# Side-chain swaps in an antibody Fv designed against a VOC domain-containing protein

Target, a VOC domain-containing protein from a Dehalococcoidia bacterium (residues unprefixed): MEHVTVIRGINHAGFVVRDFEAAVRFYEEIVGLRVLDLLERTGASISQVVGYENAHLRIAKMAAEGEEHFLELIEYVRPTAGERASEERAIIGGSHVGFIVDDIQTVFERVVANGAIEMNPPANIGPGRWACYMQDPEGNWIEFIQQD

Starting Fv (heavy chain H: and light chain L:, each numbered sequentially): VH: DVQLQESGPSLVKPSQTLSLTCSVTGDPSEDGHYSWIRKFPGNRLEYMGYVTDDGYIEYNPSLKSRISITRDTSKNQYYLDLNSVTTEDTATYYCANDFLLYWGQGTLVTVSA VL: DIVLTQSPATLSVTPGNSVSLSCRASQSVALDLHWYQQKSHESPRLLIKYISLRISGIPSRFRGRGRGTRFRLSINSVETEDFGMYFCQQSNQFPWTFGGGTKLEIK

A model of the two together, with the target as the first chain:
Amino acid sequence: MEHVTVIRGINHAGFVVRDFEAAVRFYEEIVGLRVLDLLERTGASISQVVGYENAHLRIAKMAAEGEEHFLELIEYVRPTAGERASEERAIIGGSHVGFIVDDIQTVFERVVANGAIEMNPPANIGPGRWACYMQDPEGNWIEFIQQD
Amino acid sequence: DVQLQESGPSLVKPSQTLSLTCSVTGDPSEDGHYSWIRKFPGNRLEYMGYVTDDGYIEYNPSLKSRISITRDTSKNQYYLDLNSVTTEDTATYYCANDFLLYWGQGTLVTVSA
Amino acid sequence: DIVLTQSPATLSVTPGNSVSLSCRASQSVALDLHWYQQKSHESPRLLIKYISLRISGIPSRFRGRGRGTRFRLSINSVETEDFGMYFCQQSNQFPWTFGGGTKLEIK
């Protein structure tokens, strides 16, 4: 492939969080992702990338075992992140991240018991296919998908 | 791997300026945060201050009138100057970056007549 | 300045046993409490950042926890390589400060 400006894939999805330590623990201990990298960033490069003067960020890159694509958790230490505009699922600019699971009922029960906000319990959406939606403790939307 | 190495004199006379260099090699940190820390006899650690790669600086108020931390972006080096030293400045001096994730090996500086 | 008080100053332990090291802050440091190990003739090594988050490569026998102004570093089943000095450090308010350290030594 020549150096043509072509998108080669999705690299990651990002969530902005308020409580960095608790968020990393939730995705590691409760959801079951691994911490690939734990970073703290300030200075010219990160400030240019995010478009804030004197930026200071805490970043965790998290992924399932063997997976190259990751979830990025970001705390804005400076500037402090603003509040989300709405808790509604059906809002312009809203997003979610879906995770593939082997046992959706067990995962759903575990995450809800450990800080996730229950919204939509597992439902059958086709032969052998189940899905559910919820919010993580920060209010970010996540989805679990099981395919038998 | 990132490596930091302190260099400079091991002996400085009272009232002189202590000047140290930190050289960063390997796969340098992208965080842009560069620190000096010292460890006194008796295992007491003191955070001296930092500079960022875009020029932001904070110094420990206990050292404010005597300390300067600067950097040379072209050489991947940063520097500590501590003026008017006394025997109480005798310590092992460390440089560190990436918010104290990577540390140099330390250099003992003795202040004596 | 925020004072971090570590106790005990020295802790003697037989390898295989578990220990807990204490760090108390003179005021709240939020999540900005970190733990370092320093072995003889070595530089400090960051073990745990933000109360409980282990740095890559740090064994799971090291666990941090805390609330308010009180923090602990636990080492389950201490190994011979764990002996040395342990420091807590806060980055909530400048100047950043370190605790006085706990020496972990073989009993």

All structures and effects on binding described here come from computation, not experiment.

## Mutant 1: H:D53H/L:D32N/L:L53R

Introduced into the starting binder, H:D53H/L:D32N/L:L53R is a large setback for predicted binding. Originally, H:D53 rests on G43 and hydrogen-bonds to the A44 backbone, L:D32 forms a salt bridge with R58, and L:L53 lies against F20, E21, V24 and L38.

The mutant cannot be placed reliably on the target, so its contacts are unknown. Removing two interacting carboxylates and putting a charge on a largely hydrophobic patch could each do harm, but no single swap can be blamed. The starting design remains the current lead.

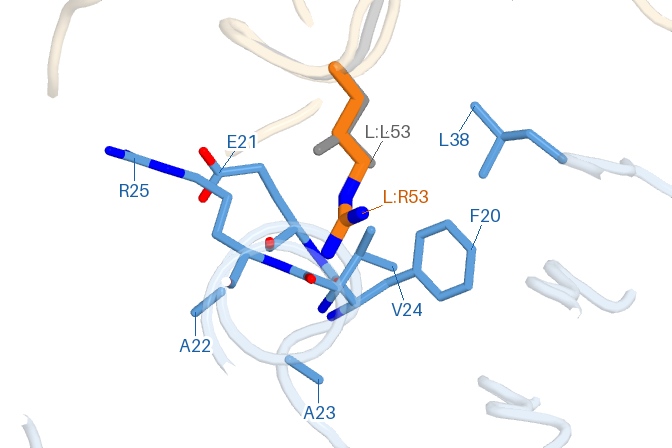
L:L53R overlaid on the earlier pose near F20, E21, V24 and L38, with the old side chain in gray, the new one in orange and target residues in blue. Only one of the repeated predictions is pictured each time, with dashes for its possible hydrogen bonds; the discussion ignores those that don't recur across predictions.

## Mutant 2: H:F99Y

With H:F99Y on the binder, predicted binding is sharply down against the current lead. H:F99, in CDR-H3, nestles among E40, R41, T42 and H56, whereas the tyrosine version yields no dependable model of the complex. Only a hydroxyl is added, which suggests that the site lacks either the room or a hydrogen-bond partner for it. Phenylalanine stays.

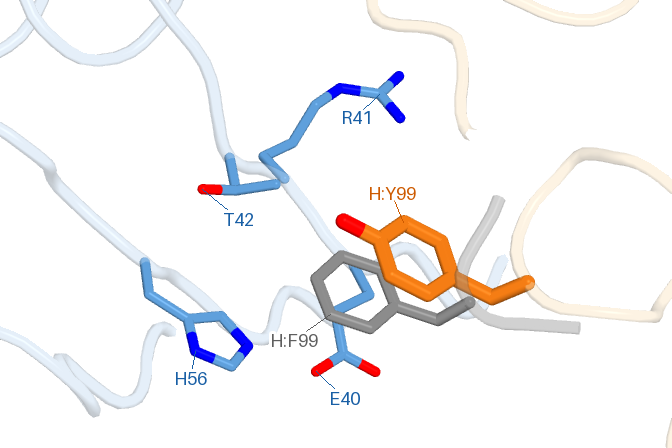
H:F99Y with target residues E40, R41, T42 and H56.

## Mutant 3: H:G32L

H:G32L is predicted to make the Fv a much looser binder than the current lead. The glycine, in CDR-H1, only grazes T42, and with leucine the binding geometry becomes uncertain. A bulky side chain may crowd the loop or disfavor a backbone shape that glycine allows. The swap is dropped.

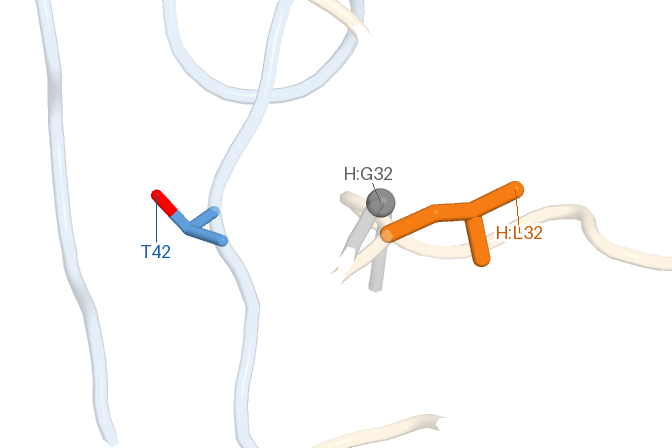
H:G32L overlaid on the earlier pose beside target T42.

## Mutant 4: H:D54S

The computed effect of H:D54S is improved target engagement relative to the current lead. Both residues at this CDR-H2 position lie against G43 and A44, but serine exchanges the aspartate's hydrogen bond to the A44 backbone for one to target N54.

The binder also shifts. H:D31 gains a hydrogen bond to the T42 backbone, H:Y56 reaches R78, and L:A30 meets E21. The salt bridges from H:D98 to R41 and from L:K49 to E40 are lost, as is the contact of H:F99 with H56. The benefit may come from the bond to N54, the wider rearrangement, or both. H:D54S is carried forward.

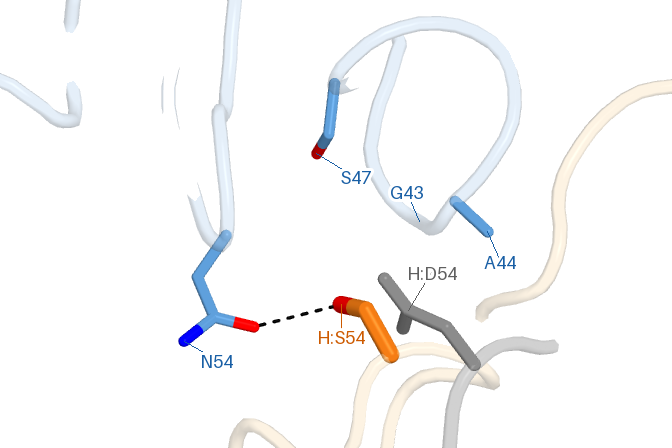
H:D54S with target residues G43, A44, S47 and N54.

## Mutant 5: H:Y56L

In this binder, H:Y56L greatly reduces predicted binding. The CDR-H2 tyrosine leans on N54 and R78, while leucine makes only glancing contact with T42 and R78. Elsewhere, L:Y50 loses its hydrogen bond to E40. A flat aromatic ring probably suits the planar amide and guanidinium groups better than a shorter, branched side chain does. The current lead is unchanged.

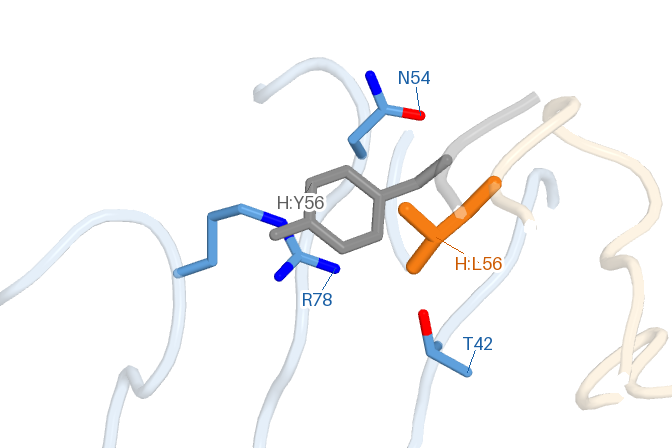
H:Y56L with target residues T42, N54 and R78.

## Mutant 6: H:D53R

Introduced into the current lead, H:D53R is a major setback for modelled binding. H:D53, in CDR-H2, sits against G43 and A44 and hydrogen-bonds to the A44 backbone. No trustworthy pose emerges with arginine. Because A44 begins a helical stretch, where exposed backbone amides typically favor a short, negatively charged acceptor, a long cation is plausibly a poor match. Aspartate is retained.

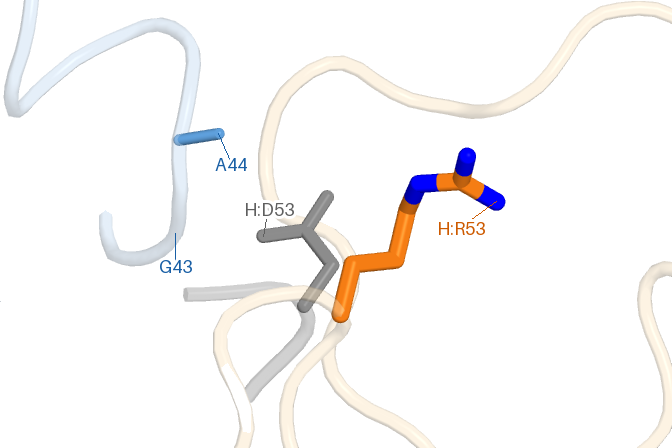
H:D53R with target residues G43 and A44.

## Mutant 7: L:A30G

L:A30G is expected to make the Fv a tighter binder than the current lead. Alanine at this CDR-L1 position rests on E21, whereas glycine only brushes E21 and R25. In the other chain, H:D31 loses its contact with R41 and its hydrogen bond to the T42 backbone. These losses do not explain the gain, although glycine might let the loop settle more comfortably. L:A30G joins H:D54S in the current lead.

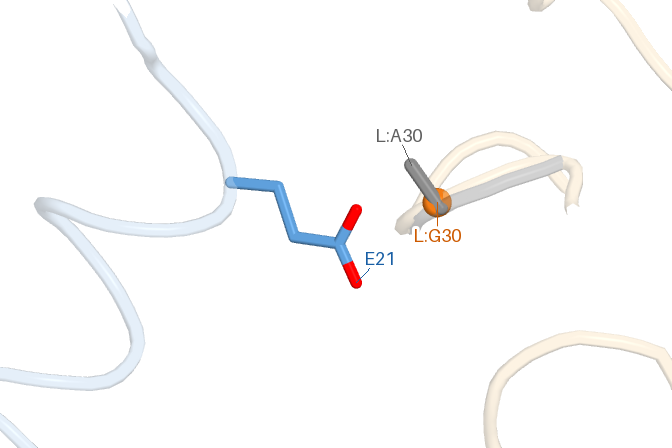
L:A30G beside target E21.

## Mutant 8: H:D31S

With H:D31S, computed target engagement is comparable to that of the current lead. The CDR-H1 aspartate is by now in marginal contact with E40 and T42. Serine forms a backbone-to-backbone hydrogen bond with T42, and H:S54 picks up contact with G43. The new bond needs no particular side chain, consistent with a position that accepts either small polar residue. The swap is not adopted.

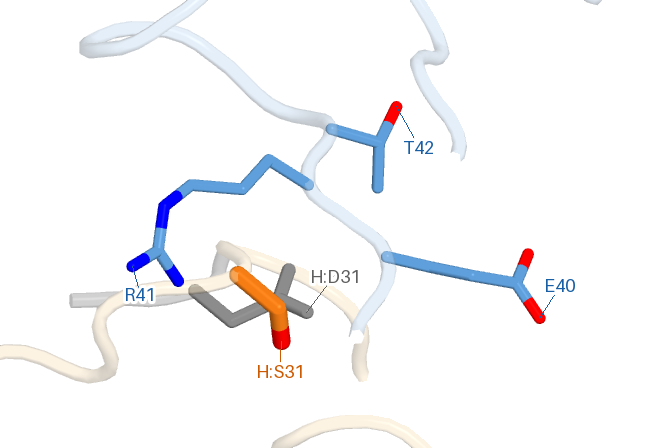
H:D31S with target residues E40, R41 and T42.

## Mutant 9: L:Y50A

In this binder, L:Y50A strongly reduces predicted binding. The CDR-L2 tyrosine lies against L38 and hydrogen-bonds to E40, and alanine keeps only the L38 contact. A close approach between the negative charges of L:D32 and E40 also disappears, but this relief apparently cannot make up for the missing ring and hydroxyl. Tyrosine stays.

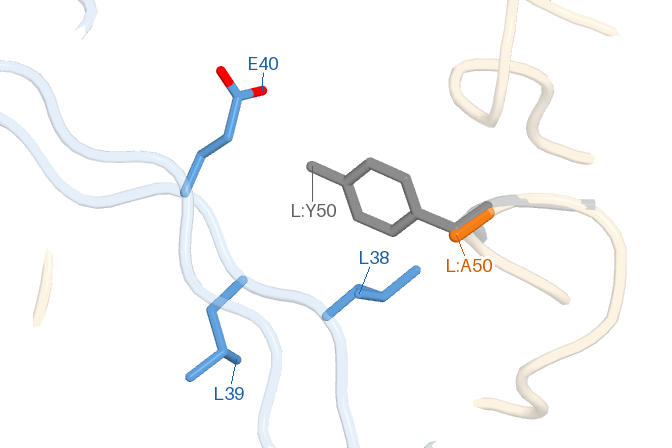
L:Y50A with target residues L38, L39 and E40.

## Mutant 10: H:S54D/L:L33F/L:N92R

Introduced together into the current lead, H:S54D/L:L33F/L:N92R is an improvement for predicted binding. H:S54 touches A44 and hydrogen-bonds to N54. The restored aspartate covers G43 and A44, hydrogen-bonds to S47 and makes a backbone hydrogen bond with N54, a different arrangement from its starting one.

In CDR-L3, L:N92 has no lasting target contact, but arginine forms a salt bridge with E21 while also coming close to the positive R58. Neither L:L33 nor L:F33, in CDR-L1, engages the target steadily. Elsewhere, H:D31 regains its contacts with R41 and the T42 backbone, and H:T52 meets T42.

The new polar contacts are plausible contributors, but the swaps are not tested separately. All three are carried forward alongside L:A30G.

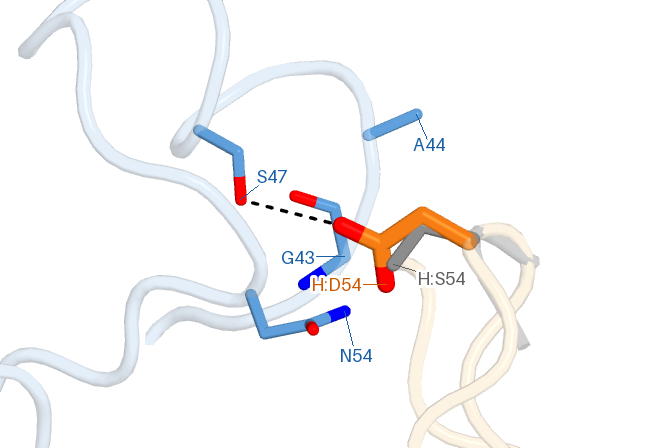
H:S54D with target residues G43, A44, S47 and N54.

## Mutant 11: H:D54Y/L:S91R/L:R92L

With H:D54Y/L:S91R/L:R92L on the binder, modelled binding falls far below that of the current lead. H:Y54 spreads over G43, A44, S47, E53 and N54 but lacks the aspartate's hydrogen bonds. In CDR-L3, L:S91R turns a faint contact with E40 into a salt bridge, while L:R92L gives up the bridge to E21 and only skims R58.

H:D98 and H:F99 both lose hold of R41, and H:T52 leaves T42. The losses seem to outweigh the added contacts, though the share of each swap is unknown. None is kept.

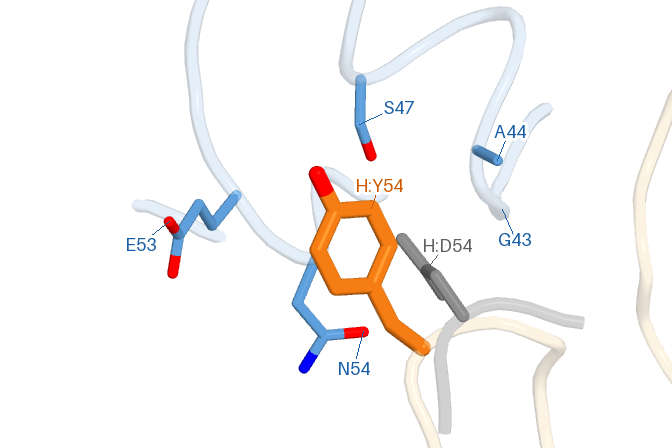
H:D54Y with target residues G43, A44, S47, E53 and N54.

## Mutant 12: H:D54N

H:D54N is predicted to give a far looser binder than the current lead. Asparagine still rests on G43 and A44, but the hydrogen bonds to target S47 and N54 are gone. So are the salt bridge from H:E30 to R41, the contact of L:L53 with V35, and the unfavorable proximity of L:D32 to E40.

Loss of charge alone is an unlikely explanation, since neutral serine does well in mutant 4. The missing hydrogen bonds fit better, as both favorable mutants at this position bond to target N54. Aspartate stays.

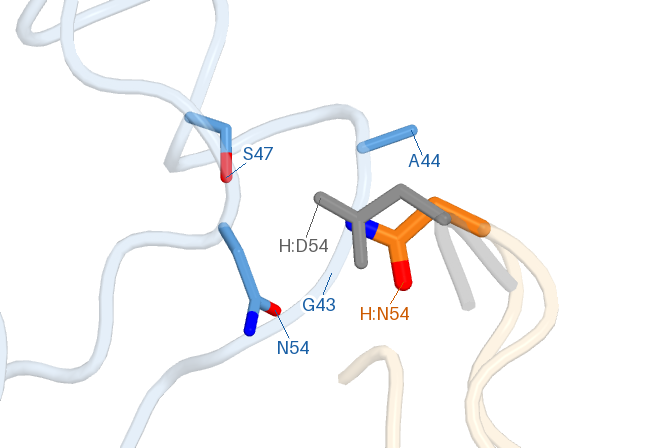
H:D54N with target residues G43, A44, S47 and N54.

## Mutant 13: H:Y56N

The computed effect of H:Y56N is greatly reduced target engagement relative to the current lead. The ring's contacts with N54 and R78 give way to a slight touch on G43, and the binder moves. H:D54 gains a hydrogen bond to the A44 backbone and L:Y50 meets F20 and R58, but T42 loses its hydrogen bonds with H:D31 and H:G32 and its contact with H:H33.

Together with the leucine result, this suggests that the position needs the size and shape of tyrosine, beyond polarity or hydrophobicity alone. The swap is discarded.

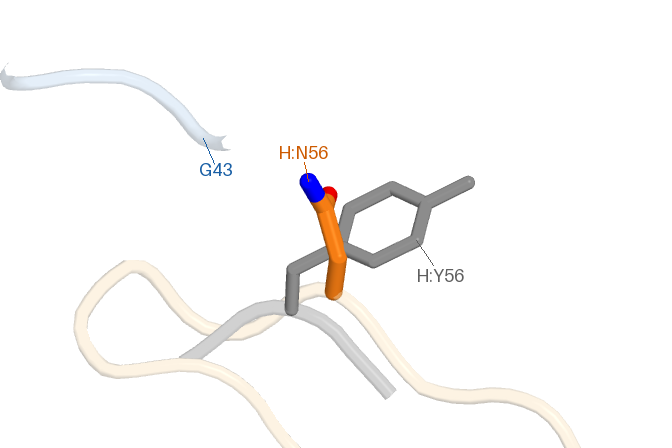
H:Y56N near target G43, with the previous binder overlaid on the new pose.

## Mutant 14: H:G32L

In the current lead, H:G32L greatly reduces predicted binding. Glycine now makes a backbone-to-backbone hydrogen bond with T42, which leucine scarcely reaches. H:D31 gains a salt bridge with R41, but H:D98 loses its own, and H:F99 parts from R41 and H56. Leucine fares badly in both backgrounds, suggesting that bulk here disturbs the fit of CDR-H1 and neighboring CDR-H3. Glycine is retained.

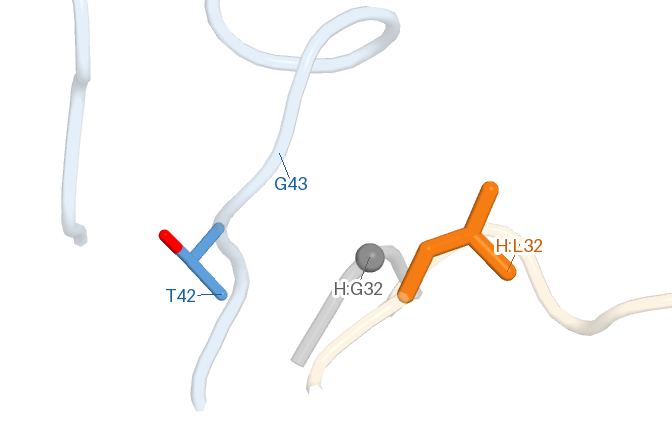
H:G32L with target residues T42 and G43.

## Final design: L:A30G/L:L33F/L:N92R

Mutant 10 is the best design overall, with a confidently modelled interface and far better predicted binding than the start. Because H:D54S is later reversed, all its net changes lie in the light chain.

Final sequence: VH: DVQLQESGPSLVKPSQTLSLTCSVTGDPSEDGHYSWIRKFPGNRLEYMGYVTDDGYIEYNPSLKSRISITRDTSKNQYYLDLNSVTTEDTATYYCANDFLLYWGQGTLVTVSA VL: DIVLTQSPATLSVTPGNSVSLSCRASQSVGLDFHWYQQKSHESPRLLIKYISLRISGIPSRFRGRGRGTRFRLSINSVETEDFGMYFCQQSRQFPWTFGGGTKLEIK

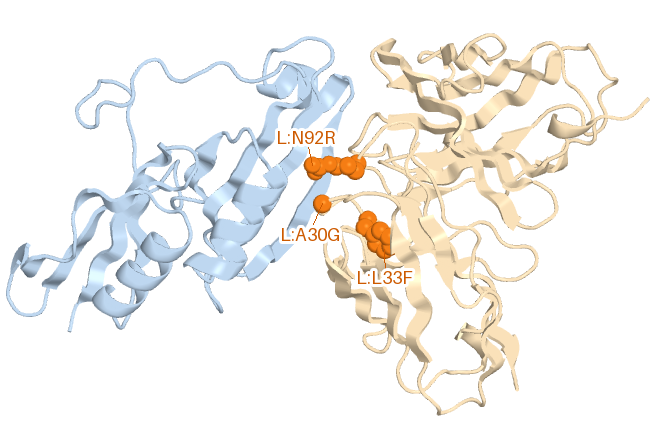
The final complex, with the target in pale blue, the binder in pale orange and side chains that differ from the start as orange spheres.

## What this target wants from a binder

The predictions favor a heavy chain fitted closely to the target from E40 to A44. They prefer phenylalanine at H:99 against E40, R41, T42 and H56, glycine at H:32 beside T42, and aspartate at H:53 for the A44 backbone. H:54 does best as a small residue that hydrogen-bonds to N54, serine or aspartate depending on context, and H:56 as a tyrosine against N54 and R78. Acidic H:E30 and H:D98 pair with R41, although neither is tested directly.

In the light chain, the predictions favor tyrosine at L:50 for L38 and E40, and glycine over alanine at L:30. The final model also pairs L:R92 with E21 and L:D32 with R58, and sets L:L53 against V35 and L38, but these positions are varied only in combination.

The models argue against bulk at H:32, a long cation at H:53, and removal of the rings at H:56 or L:50. Even conservative swaps deserve caution, since H:F99Y and H:D54N both carry large predicted costs.